Designing a minibinder against a DUF2889 protein

The target was a DUF2889 domain-containing protein from Peptococcaceae, possibly a single domain of it.

Target sequence: MHLFNRSITVNVQSEDYKSAQVRGVFLDSHHELCLDFSVDLATFAITAAAAEWRRAPHADCGQVEKKAGRLVGLKLTHGVRKEIQKTVGQEAGCTHLMDLTLECVKSFVQARFSLLRLTKSEPELSAYVEDYLKGSCYHFRRNKDVSVTEGPGPKSGRSVPEQTGSGT

The site was a mostly helical surface with adjoining loops, and the binder was a 65-residue protein with three helices.

Starting binder: MSEIYEFLKMSESLVDEESMEEYEEFMRQVEEAMEEFEENGGGSLEELFDKLEYLYSEFVNAIDL

Predicted structure:
Amino acid sequence: MHLFNRSITVNVQSEDYKSAQVRGVFLDSHHELCLDFSVDLATFAITAAAAEWRRAPHADCGQVEKKAGRLVGLKLTHGVRKEIQKTVGQEAGCTHLMDLTLECVKSFVQARFSLLRLTKSEPELSAYVEDYLKGSCYHFRRNKDVSVTEGPGPKSGRSVPEQTGSGT
Amino acid sequence: MSEIYEFLKMSESLVDEESMEEYEEFMRQVEEAMEEFEENGGGSLEELFDKLEYLYSEFVNAIDL
């Protein structure tokens, strides 16, 4: 006999690589709660948030859209679990929204590496830039960062003398 | 390659004092992986990214946001 089911599904997407859209669905035998929020990828702040009960017992938490709006401005950095609990999980909050939000944020943090791989594939980006800017590659680099010609690279750290001449 | 390192280094923003040890071990493993990749003449970039993604996943799971 099946007694209970619960799942949380999260999707993290970005079309412009400047913001991410996070959509979570909390689904169990009694509940279906949706949360959508946007994250600024430069600041990691939530810029928009909306939540909706699609199915809930009539005694469940109300004003979930207003409570989701309290997430706007929250930075997805250290201590975010405590901030989510304070914002949507305590006496004025909703435990279902809190749980869904925590999973959505964790999924967003995991997805940051995927974003890195898609936007920082240096061979593909370098090939594309060279193709369009061929003949002005140094001009492009010079116009962008003229003051970094002697960057703090570990030049001396790599020139460790490996001479075995003292073996005489 | 420095852009990847800077991204991973910025994950310090995910930790507090209690999780700093996990961050420091994560970054040590990242630096070791990148040094090995460079010493081996750049090997497979795909393999490096897979290893870094594994390390990042382990770190994120360890700090329990």

At the outset, the binder's first and third helices covered target V109, F113 and L116, with salt bridges to target R117 and K120. All structures and outcomes here were computed, and none came from a binding experiment. Each mutant was made from, and compared with, the best design so far, called the template. Changes were always in the binder.

1. E35→R + E38→A changed two glutamates in the second helix, neither in steady contact with the target. The mutant was predicted to bind better and became the template. A38 rested against target L133, while R35 only grazed target F140. A small nonpolar side chain may have suited the leucine, but neither change was tried alone.

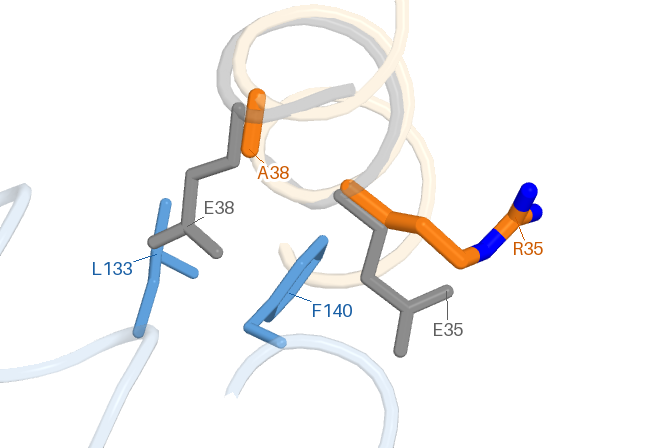
E35→R + E38→A near target L133 and F140, with old side chains gray, new ones orange and target residues blue. These views use one predicted model apiece and draw its polar contacts as dashes; the discussion ignores those that don't recur across predictions.

2. Y56→R replaced a third-helix tyrosine that lay against target V109, Q110 and F113 and hydrogen-bonded to the V109 backbone. The change was predicted to destabilize the complex severely. The binder could no longer be placed with confidence, probably because a flexible, charged side chain could not stand in for the ring on this largely nonpolar patch.

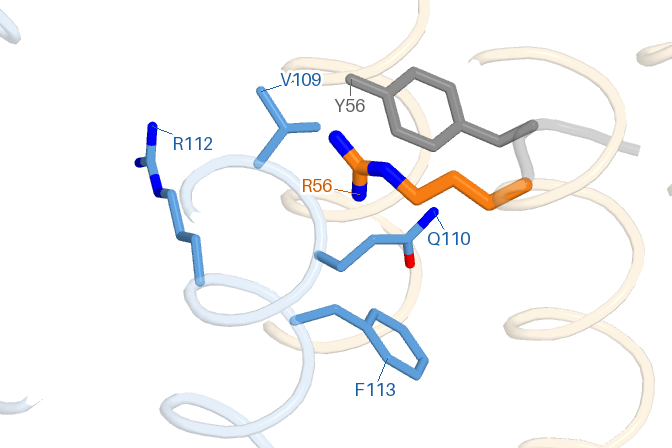
Y56→R with target V109, Q110, R112 and F113.

3. D16→S shortened a loop residue that touched target H78. This was predicted to be neutral, and the template stayed. The serine had no steady partner, suggesting that the aspartate's contact had added little.

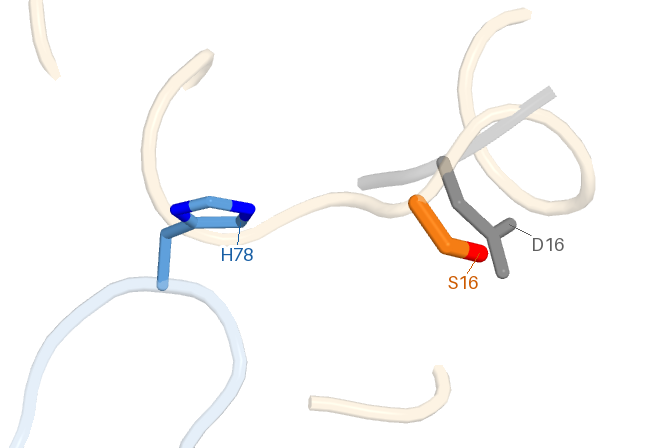
D16→S beside target H78.

4. L45→E put an acid in the third helix, where leucine had touched target S126. It was predicted to be tolerated, without gain, and was not kept. The glutamate hydrogen-bonded to S126 but lay against target E122, so repulsion between like charges may have cancelled the benefit.

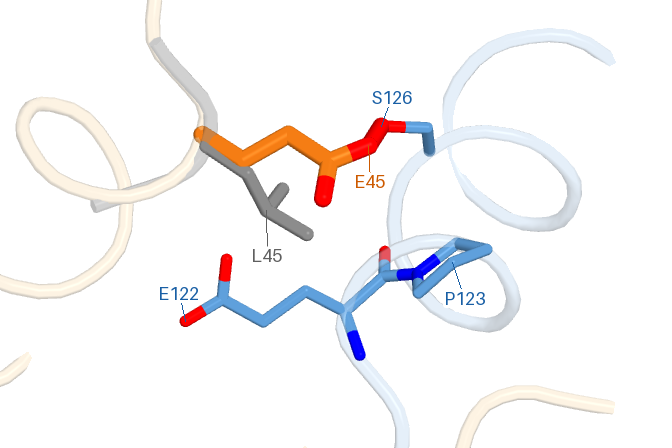
L45→E with target E122, P123 and S126.

5. L45→R gave the same leucine, next to target S126, a positive replacement. The modelled interface improved greatly, and this mutant became the template. R45 lay against target L125 and the binder shifted: its E3, I4 and L8 reached target S121, Y128 and Y132, respectively, while E3 gave up its salt bridge to target K120. Arginine plausibly offered a long stem for packing and a charge suited to nearby target E122, although no salt bridge appeared.

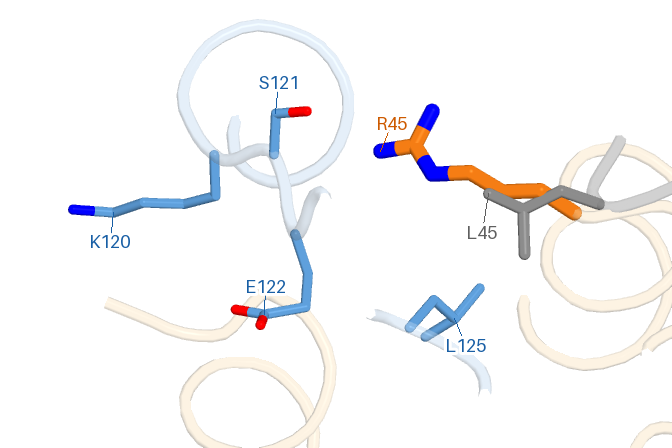
L45→R with target K120, S121, E122 and L125.

6. E31→R + M34→H altered the second helix, where E31 hydrogen-bonded to target Y132 and M34 contacted target V129, Y132 and L133. The pair was predicted to be deleterious and was dropped. In a shifted pose, both new residues touched L133, with R31 bonding to its backbone, but neither held Y132. Poorer coverage of this hydrophobic patch was a possible cause, though the blame could not be divided.

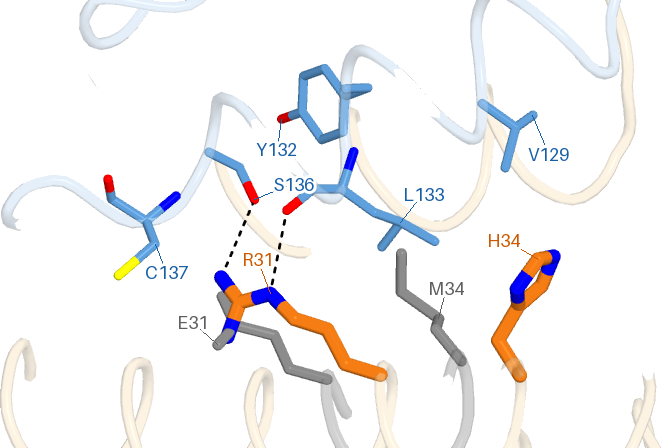
E31→R + M34→H with target V129, Y132 and L133.

7. I4→M exchanged a first-helix isoleucine nestled against target L125 and Y128. The mutant was predicted to bind far worse. Methionine lay on target F113, L116 and R117 instead, and the displaced binder lost the contact of its L8 with target Y132. The branched, stiffer isoleucine may have held the helix in place.

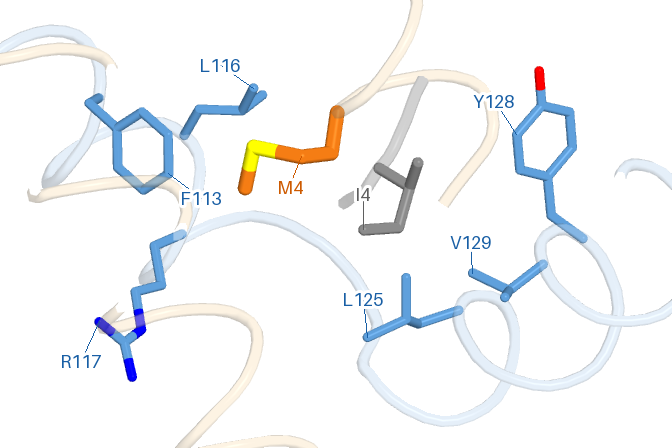
I4→M with target F113, L116, R117, L125 and Y128.

8. L14→M changed a first-helix leucine that touched target V109. The modelled interface deteriorated sharply. Methionine still reached V109, but the binder moved and its I4 left target L125 and Y128. Leucine's shape perhaps mattered, although the local contact did not explain so large a loss.

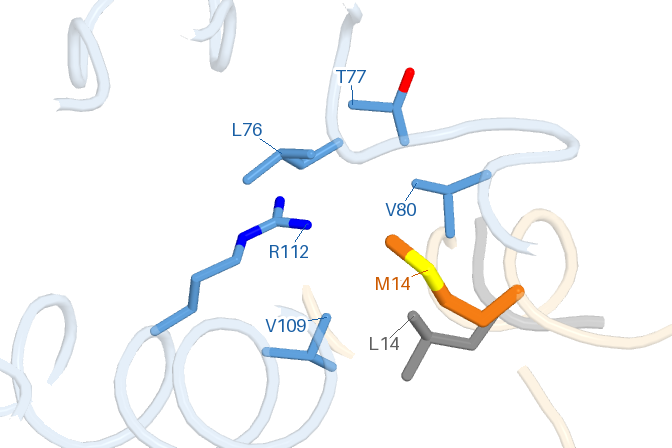
L14→M with target T77, V80, V109 and R112.

9. Y5→M replaced a first-helix tyrosine that only brushed target Y128. This was predicted to be very damaging. Methionine packed against Y128, but the pose slid, parting binder I4 from that residue and binder L8 from target Y132. The new contact apparently could not repay those losses.

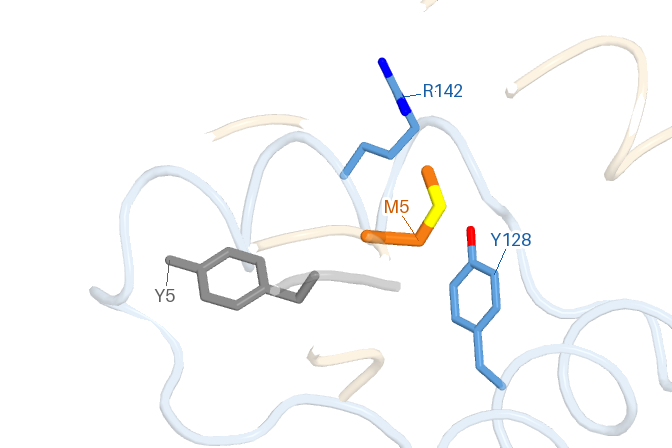
Y5→M near target Y128 and R142.

10. E24→R reversed a charge in the second helix, at a position with no steady target contact. The change was predicted to destabilize the complex greatly. Arginine found no partner either, yet binder I4 and L8 again left target Y128 and Y132. Direct contacts did not explain the shift.

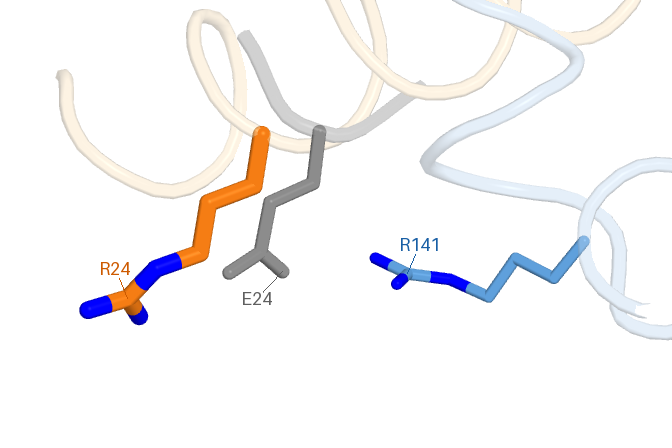
E24→R with target R141.

11. E3→F put an aromatic ring early in the first helix, where glutamate had touched target K120 and S121. It was predicted to be beneficial and was carried into the template. F3 settled against target F113, L116, R117 and K120, and its backbone hydrogen-bonded to target S121 and E122. Binder S2 and I4 also bonded to E122. The ring probably filled a nonpolar hollow, lined partly by the stems of the basic residues, and so anchored the end of the helix.

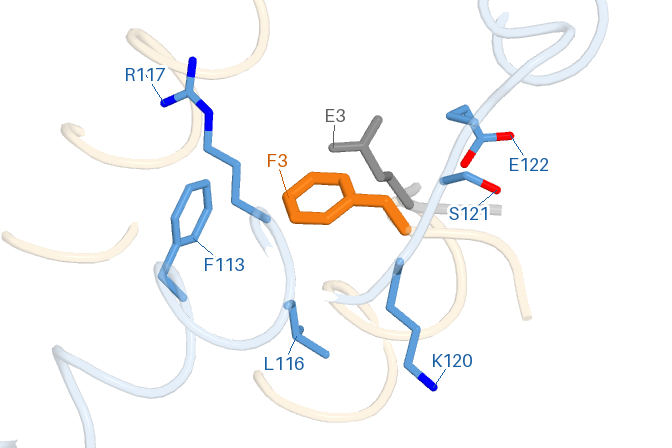
E3→F with target F113, L116, R117, K120, S121 and E122.

12. E12→D shortened a first-helix acid that had no steady target contact. Predicted binding was essentially unchanged, and the template stayed. Aspartate also went without a partner, as might be expected for a conservative change outside the interface.

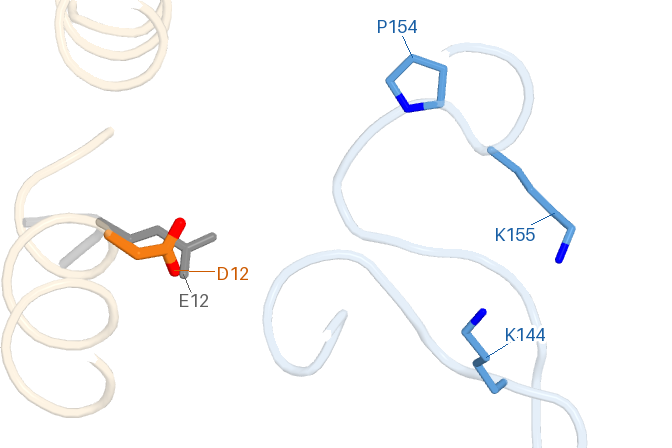
E12→D with target K144, P154 and K155.

13. S13→E + R45→K changed a serine that made a backbone hydrogen bond with target T77, and the arginine, which by now touched target E122 and L125 and bonded to the E122 backbone. Together they were predicted to be neutral and were not adopted. E13 made backbone bonds with target T77 and H78, while K45 retained only L125. Backbone bonding presumably asked little of the side chain at position 13.

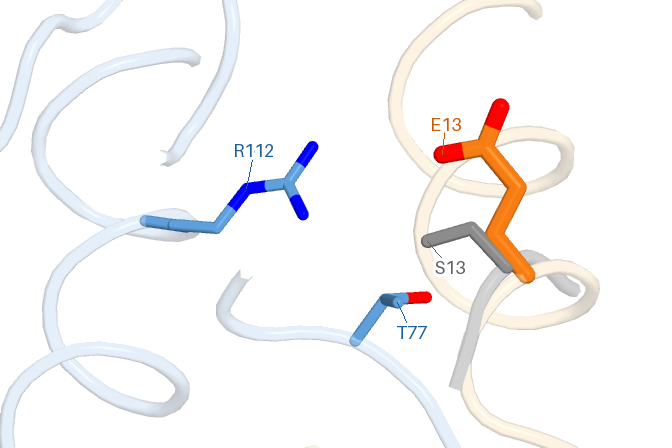
S13→E with target T77 and R112.

14. R45→K alone replaced the arginine that contacted target E122 and L125. It was predicted to be tolerated, with no advantage, so arginine stayed. Lysine kept L125 but lost the bond to E122. That bond therefore seemed dispensable, with length and positive charge the likelier requirements.

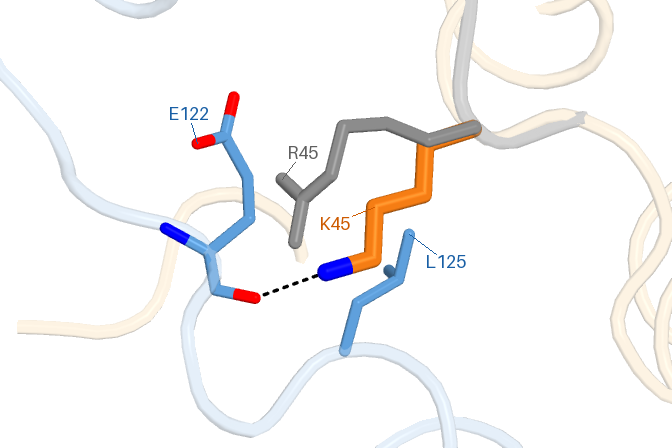
R45→K with target E122 and L125.

15. D16→S was tried again on the newer template, where the aspartate still touched target H78. Once more it was predicted to be neutral and was left out. Serine lost the contact, while binder S13 gained a backbone bond to H78, suggesting an adaptable edge of the interface.

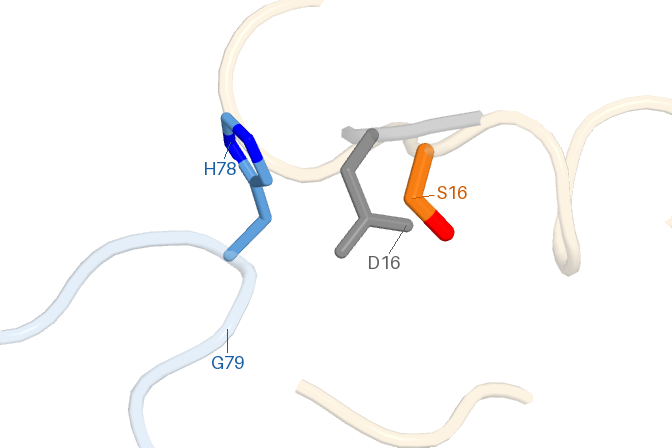
D16→S with target H78 and G79.

16. V15→R lengthened a loop residue that only skimmed target H78. The modelled interface neither improved nor deteriorated, and the template stood. Arginine made the same glancing contact, so the position probably contributed little.

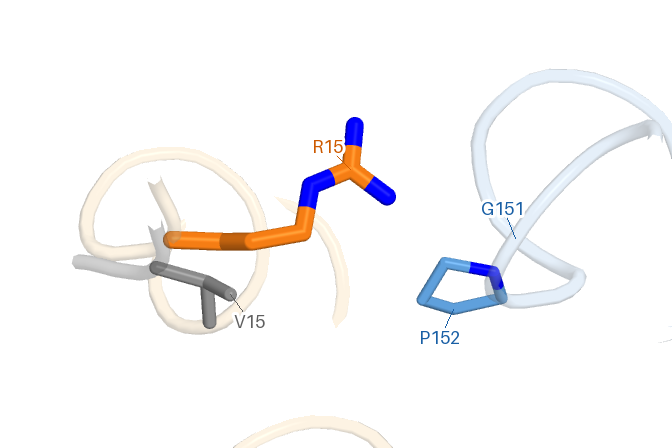
V15→R with target G151 and P152.

The best design came from mutant 11 and carried E3→F + E35→R + E38→A + L45→R. It was predicted to bind far better than the starting binder, with a confidently modelled interface.

Final binder: MSFIYEFLKMSESLVDEESMEEYEEFMRQVEEAMREFAENGGGSREELFDKLEYLYSEFVNAIDL

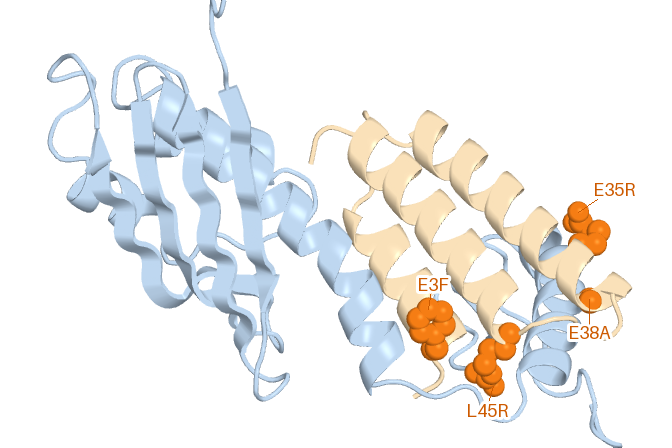
The final complex, with the target pale blue, the binder pale orange and side chains that differ from the start as orange spheres.

For this target, the predictions favored aromatic binder residues on either side of target F113: phenylalanine at position 3, reaching L116, and tyrosine at 56, reaching V109 and Q110. They favored branched hydrophobic residues at binder position 4, against target L125 and Y128, and at 14, against target V109. Position 45 did best with a long, positive side chain beside target E122 and L125. Binder E31 and M34 were worth keeping together at target Y132, as was the R35 and A38 pair. Binder E46, D50 and E53 formed salt bridges with target R117, although their importance was never tested.

Binder positions 12, 13, 15 and 16 accepted the changes tried without predicted gain. The changes to avoid were arginine at 56 or 24 and methionine at 4, 5 or 14. Apart from arginine at 56, which left no reliable pose, each of these moved binder I4 off target Y128, a reminder that a mild or distant change could upset the whole modelled interface.